Shaping a Minibinder Against a RelE/ParE Family Toxin

The target is a RelE/ParE family toxin from a type II toxin-antitoxin system. The binding site runs along a strand near its N terminus and spreads onto the neighboring helices. The binder is a helical miniprotein of 94 residues.

Target sequence: MEFYSVLLKPSVEKDFRGLPKAILSRVFSAIENLGEEPFPSKAAKLEGMDRTFRIRIGDYRIIYEVEKTKKVITILYVRHRREVYRRF

Starting binder sequence: SFNNIKGAYQALKNEGLDPKEVRRLLIRLQLYYYMYLGDKEKGAPKEEIEETRKLLEKAVKEMEEVLEKGNYSEEFKKRVREYIEEIKKALAEQ

Modelled complex:
Amino acid sequence: MEFYSVLLKPSVEKDFRGLPKAILSRVFSAIENLGEEPFPSKAAKLEGMDRTFRIRIGDYRIIYEVEKTKKVITILYVRHRREVYRRF
Amino acid sequence: SFNNIKGAYQALKNEGLDPKEVRRLLIRLQLYYYMYLGDKEKGAPKEEIEETRKLLEKAVKEMEEVLEKGNYSEEFKKRVREYIEEIKKALAEQ
């Protein structure tokens, strides 16, 4: 199985500013792992969204898209669970 | 910078080489670069900024060694070097 390319949207830089350091460390590990395991057991597809998934890290969520044909993951947001809104 | 990383990933497959190590390094560069920029913007303690700077500098050095020792396309190397130059420019700012 080919390794996935992982891109971080520029908006993620701003999201990192607000993360507690212990959460940031866990977020880094989870993002690094997505290259090998794009659908980890703790990931869930966002309802009503195409190809968009979330991973829980404490009270925070990593929101990402998967393009299976091109084997590309794009990290869209890393935000507190209360700030994860549906963008439809 | 986002476009340079996207372009680098696209160029990487053109060599028929797709090592996990290179992809992990590209992920790490992005993570530490954004962490560094975020630390600077929020005015994190100088000790924390210096710690992040060291992590980023190490990742840059590792990628430069990979580019030098590996047999990657000129397009891949160009895209990654442009990204590294952006990072180095940010590291040089006060």
């Amino acid at each position: 199985m080919e390794f996935y390319s992982v891109l971080l949207k520029p908006s993620v830089e701003k999201d990192f500013r607000g993360l507690p350091k212990a959460i940031l460390s866990r977020v880094f590990s989870a993002i690094e792992n997505l290259g090998e395991e794009p659908f980890p057991s703790k990931a869930a597809k966002l309802e009503g969204m195409d190809r968009t998934f979330r991973i829980r890290i404490g009270d925070y969520r990593i929101i990402y898209e998967v393009e299976k044909t091109k084997k590309v993951i794009t990290i869209l947001y890393v935000r507190h669970r209360r700030e994860v809104y549906r963008r439809f | 910078s986002f476009n340079n990383i996207k372009g680098a990933y696209q160029a990487l497959k053109n060599e028929g080489l797709d090592p996990k190590e290179v992809r992990r390094l590209l992920i790490r560069l992005q993570l530490y670069y954004y962490m560094y920029l975020g630390d600077k913007e929020k005015g994190a303690p100088k000790e924390e900024i210096e710690e992040t700077r060291k992590l980023l500098e190490k990742a840059v050095k590792e990628m430069e060694e990979v580019l030098e020792k590996g047999n990657y396309s000129e397009e891949f190397k160009k895209r990654v070097r442009e990204y590294i130059e952006e990072i180095k420019k940010a590291l040089a700012e006060q």

The target's strand, S5 to L8, offers backbone groups for hydrogen bonding. Beside it, target F16, L24, F28 and I31 form a hydrophobic patch bordered by the charged E13, R17, K21, E32 and E36. The binder's first helix lies along the strand, its second crosses the patch, and its third reaches the rim. All structures and binding effects described here are inferred by computation, not observed.

The first variant makes two swaps in the binder, F to Y at position 2 and Q to E at position 30. F2, in the first helix, rests against target L7 through P10, while Q30, in the second, hydrogen-bonds to the backbone of target V6 and L8. When introduced together, the swaps are predicted to impair binding greatly, so the starting design stays. Y2 loses target L7, and E30 keeps its hydrogen bond only to L8. Glutamate lacks glutamine's amide donor and is costly to bury, which may explain the loss.

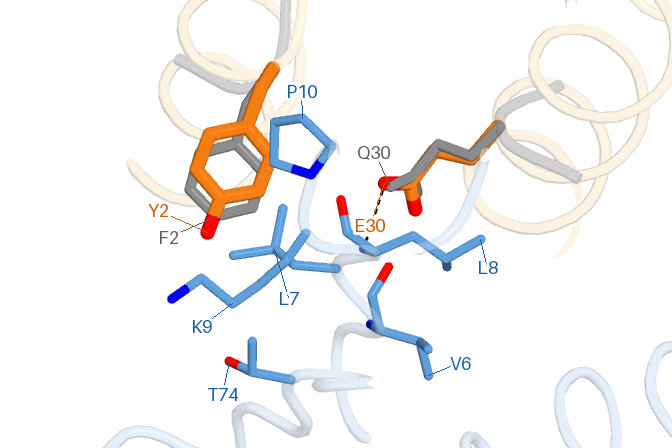
F to Y at position 2 and Q to E at position 30 beside target V6 through P10, with old side chains gray, new ones orange and target residues blue. Each close-up shows one of several predicted models, with close polar atoms joined by dashes; a bond that most other predictions lack is treated as absent in the text.

The next variant changes R to K at position 23 and Y to Q at position 34, both in the second helix. R23 touches target F3 and hydrogen-bonds to S5. Y34 bonds to the backbone of target L8 and covers much of the surface from there to F16. The modelled complex binds less tightly than the starting design and is set aside. K23 loses the bond to target S5, and Q34 reaches only target E13 and F16. The missing aromatic surface is a likely cause, though either swap could contribute.

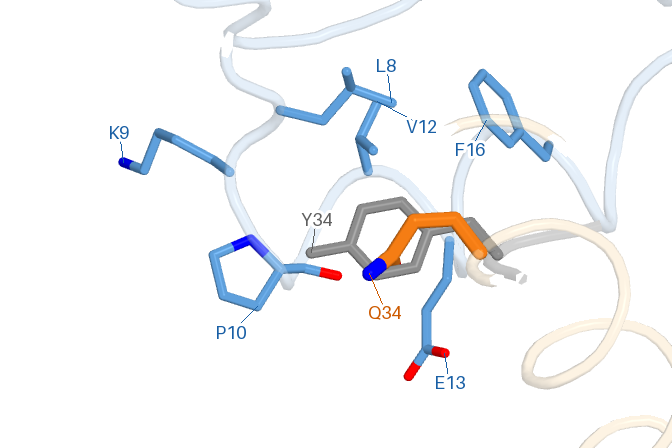
Y to Q at position 34, with target L8, K9, P10, V12, E13 and F16.

Consider now Y to Q at position 9 and E to D at position 41. Y9 lies along target S5 to L7 and bonds to the V6 backbone, while E41, late in the second helix, touches target R17. The pair is predicted to be roughly affinity-neutral and is not kept. Q9 preserves the backbone bond with less packing. D41 forms a salt bridge with target R17 but sits near target E13, so attraction and repulsion may cancel.

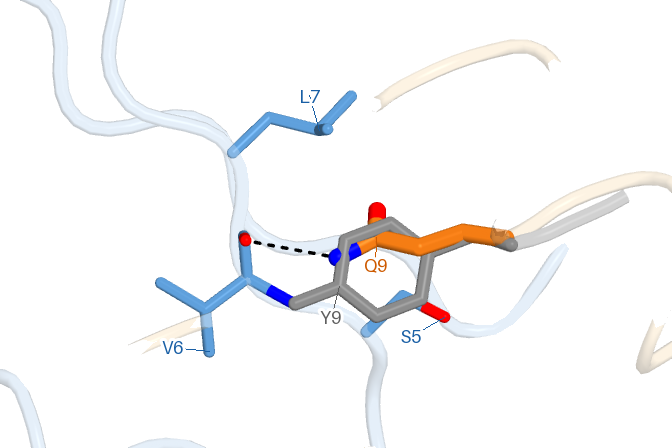
Y to Q at position 9, with target S5, V6 and L7.

Another variant pairs F to Y at position 2 with K to R at position 20. F2 covers target L7 through P10, and K20, early in the second helix, leans on target F3. In this binder, the swaps are expected to improve binding, and the variant becomes the best design so far. Y2 keeps all the phenylalanine's contacts, and R20 adds a salt bridge with target E36, although binder R23 loses its bond to target S5. Neither swap can take sole credit. Since tyrosine is acceptable here, suspicion for the first variant's loss falls on binder E30.

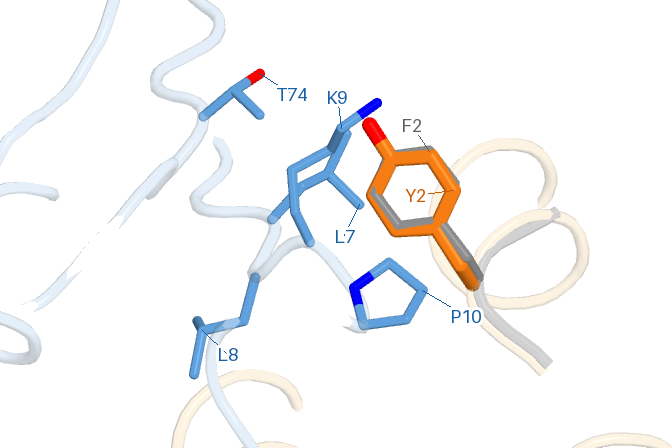
F to Y at position 2, with target L7 through P10 and T74.

On this new background come Y to F at position 9 and G to L at position 38. Y9 bonds to the backbone of target V6, and G38, in the second helix, uses its own backbone to bond to target E13. The complex is predicted to bind far less tightly than the best design so far, and both swaps are dropped. Both hydrogen bonds vanish. F9 has no hydroxyl to offer, and L38 presses against target F16 and R17, possibly holding the helix away from a surface that glycine lets it approach.

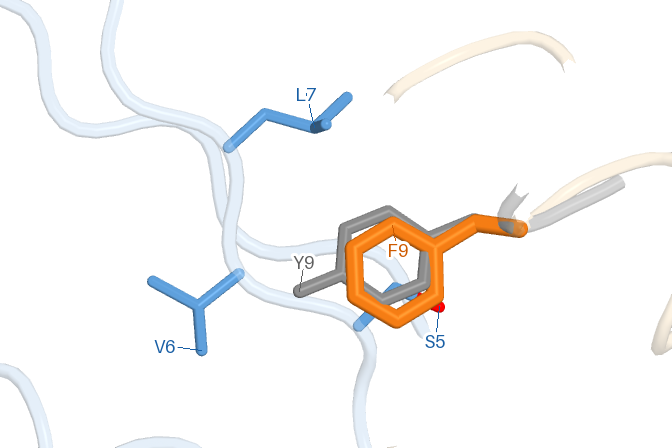
Y to F at position 9, with target S5, V6 and L7.

The next swaps are Y to V at position 9 and K to L at position 42. Like Y9 on the strand, K42 bonds to the target backbone, in its case at R17. The computed effect is about neutral, and the design stays unchanged. V9 still touches target S5 and L7, and L42 still touches target R17, but neither makes a hydrogen bond. The bond from position 9 thus seems dispensable, which points to binder L38 as the larger problem in the previous variant.

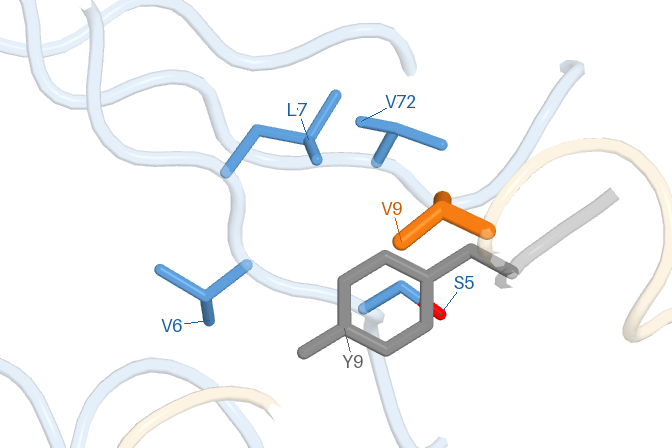
Y to V at position 9, with target S5, V6, L7 and V72.

Two loop residues change next, D to N at position 18 and E to Q at position 93. Neither original side chain makes lasting contact with the target. Introducing these amides improves predicted binding, and both are carried forward. N18 now rests on target F3, while Q93 remains out of contact. The added packing may help, as may removing negative charge from a binder that faces several target glutamates, but the two swaps cannot be separated.

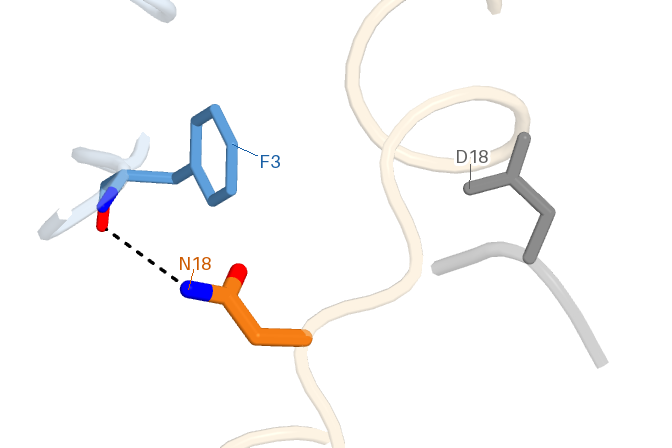
D to N at position 18 beside target F3, with the old binder laid onto the new pose.

At the hydrophobic center, a variant changes I to V at position 27 and M to L at position 35. I27 sits against target V6 and E32, and M35 against target L24 and F28. The modelled complex binds more tightly, making this the best design so far. V27 and L35 keep the same partners, while binder R23 regains its bond to target S5 and leaves F3 and Y4. These contacts do not clearly explain the gain. A smaller residue at 27 and a less flexible one at 35 may simply fit with less strain.

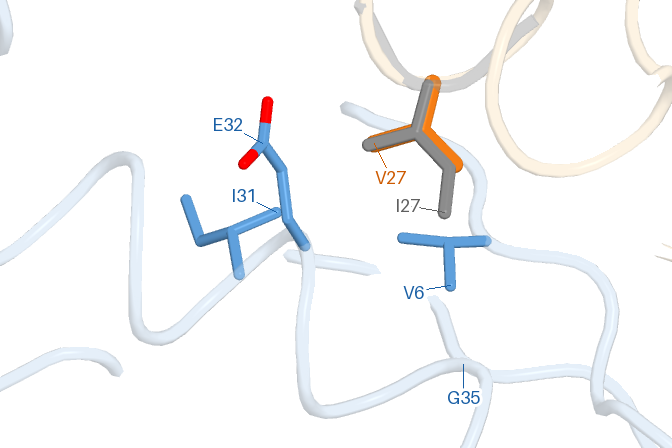
I to V at position 27, with target V6, I31, E32 and G35.

Next come L to R at position 37 and E to R at position 48. L37 only grazes target E13, and E48, in the third helix, lies against target K21. The pair is predicted to reduce affinity and is discarded. R37 gains a salt bridge with target E13, but binder G38 loses its bond to that residue. R48 leaves target K21 and merely brushes F16, R17, L19 and L24. A positive charge may be poorly suited to this basic rim.

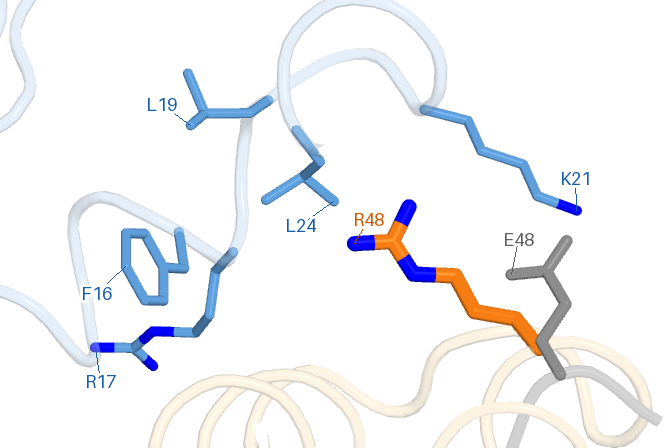
E to R at position 48, with target F16, R17, L19, K21 and L24.

A further variant shortens two acids, E to D at position 41 and E to D at position 48. The glutamates touch target R17 and K21, respectively. Together, the swaps are expected to impair binding, so the glutamates stay. Each aspartate forms a salt bridge with the same partner, but D41 again approaches target E13, and binder R24 loses its bridge to target E36. Exposed salt bridges compete with water and may repay too little to offset such costs.

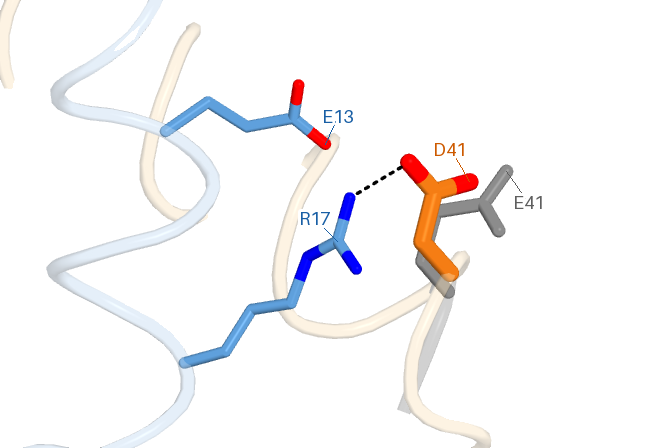
E to D at position 41, with target E13 and R17.

Now take R to M at position 23 and Y to N at position 34. R23 bonds to target S5, while Y34 bonds to the backbone of target L8 and spreads over L8, K9, P10, E13 and F16. The computed complex is less tightly bound than the best design so far and is not adopted. M23 trades its hydrogen bond for packing against target F3 and S5. N34 loses the backbone bond along with target K9 and P10. As with glutamine, a small amide appears unable to replace the ring, though position 23 changes in both cases.

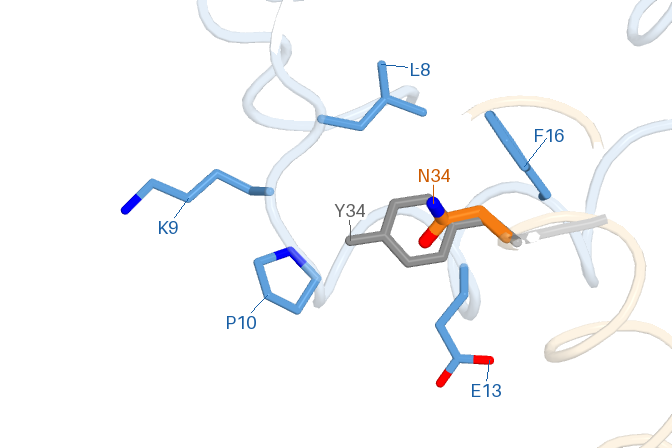
Y to N at position 34, with target L8, K9, P10, E13 and F16.

The following variant changes K to D at position 42 and E to P at position 48. K42 bonds to the backbone of target R17, and E48 touches target K21. The prediction is a large loss of affinity, and neither swap is kept. D42 loses the bond, P48 makes no stable contact, and binder R24 and G38 lose their links to target E36 and E13. Because leucine is tolerated at 42, that missing bond alone is an unlikely cause. Proline may distort the third helix, and aspartate may be unfavorable near a backbone carbonyl.

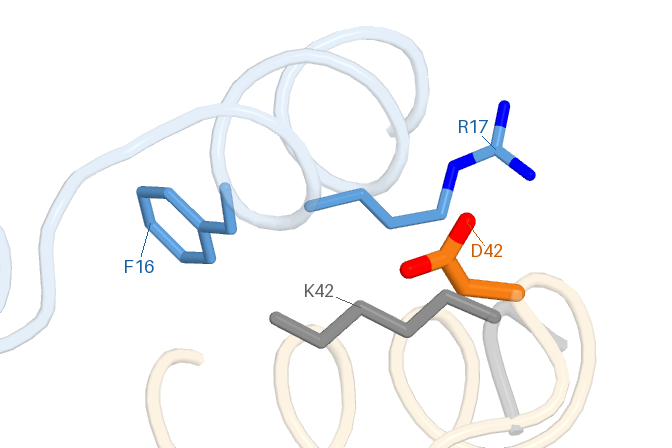
K to D at position 42, with target F16 and R17.

At the other end of the site, the swaps are K to L at position 13 and R to S at position 20. Binder K13 skims target T69 and K70, and R20 touches target F3 and pairs with E36. These changes have little effect on predicted binding and are not retained. L13 settles against target K70, while S20 keeps target F3 but loses the salt bridge. Either that bridge is worth little, or new packing, including binder R23 and R24 on target F3, compensates.

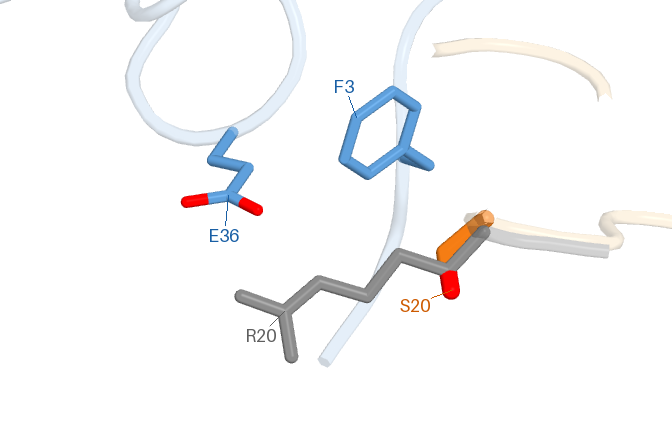
R to S at position 20, with target F3 and E36.

Another variant combines L to V at position 35 with G to N at position 38. L35 covers target L24 and F28, and the G38 backbone bonds to target E13. The complex is expected to bind far less tightly and is rejected. V35 keeps its partners and adds target F16. N38 meets target R17 but loses the bond, and binder L31 and E41 lose touch with target E32 and R17, respectively. Crowding at 38 is again plausible, although valine's weaker preference for helices may contribute.

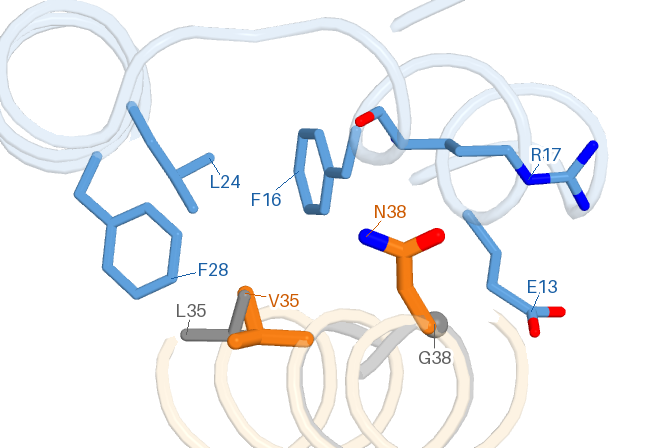
L to V at position 35 and G to N at position 38, with target E13, F16, R17, L24 and F28.

Next are R to K at position 20 and R to Y at position 23. R20 contacts target F3 and E36, and R23 bonds to target S5. The pair is computed to be about affinity-neutral, so both arginines remain. K20 loses the salt bridge, Y23 lies across target F3, Y4 and S5, and binder K13 gains bonds to target S5 and the K70 backbone. This edge seems to accept several comparable arrangements.

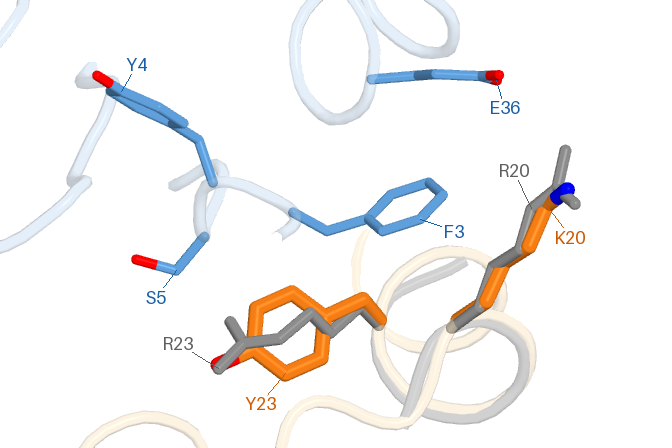
R to K at position 20 and R to Y at position 23, with target F3, Y4, S5 and E36.

Consider also I to G at position 5 and V to M at position 27. I5, in the first helix, touches target L7, and V27 touches target V6 and E32. When introduced into this binder, the swaps are predicted to impair binding severely, and they are dropped. The binder cannot be placed reliably on the target, so no contacts can be read. Glycine may loosen the first helix and methionine may overfill the space at 27, but both ideas are conjecture.

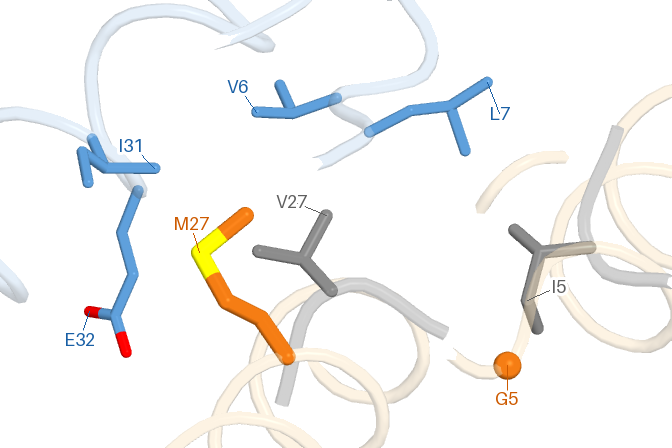
I to G at position 5 and V to M at position 27, with target V6, L7, I31 and E32.

The best design overall carries F to Y at position 2, D to N at 18, K to R at 20, I to V at 27, M to L at 35 and E to Q at 93. It is predicted to bind far better than the starting design, and its interface is modelled with confidence.

Final binder sequence: SYNNIKGAYQALKNEGLNPREVRRLLVRLQLYYYLYLGDKEKGAPKEEIEETRKLLEKAVKEMEEVLEKGNYSEEFKKRVREYIEEIKKALAQQ

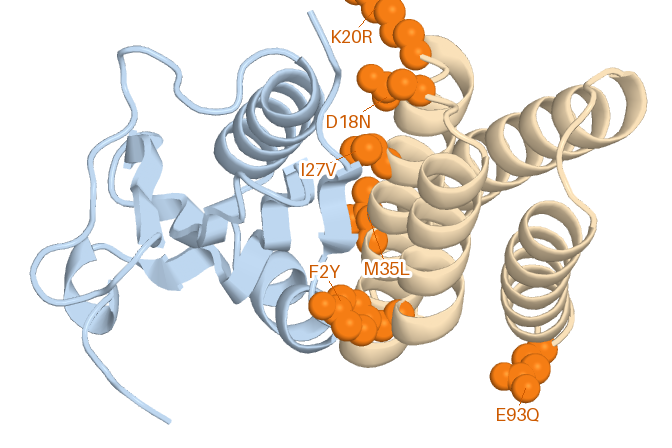
The whole final complex, with the target pale blue, the binder pale orange and side chains that differ from the start as orange spheres.

For this target, the predictions favor a central helix that both bonds to the strand and covers the hydrophobic patch. A neutral amide at binder position 30 and a tyrosine at 34 supply backbone hydrogen bonds. Binder V27, L31, Y32 and L35 provide hydrophobic packing, and glycine at 38 appears to allow a close approach. From the first helix, Y2, I5, K6 and Y9 enclose target L7. At the rims, the favored design places N18 by target F3, arginines opposite target E32 and E36, and glutamates beside target R17 and K21. Binder positions 9, 13, 20 and 23 appear more forgiving.

Because the swaps come in pairs, individual warnings remain inferences. The predictions argue against an acid at binder position 30 or 42, a small amide at 34, a larger residue at 38, replacing the glutamate at 48, and combining glycine at 5 with methionine at 27. They favor preserving the close central fit over adding salt bridges at its edge.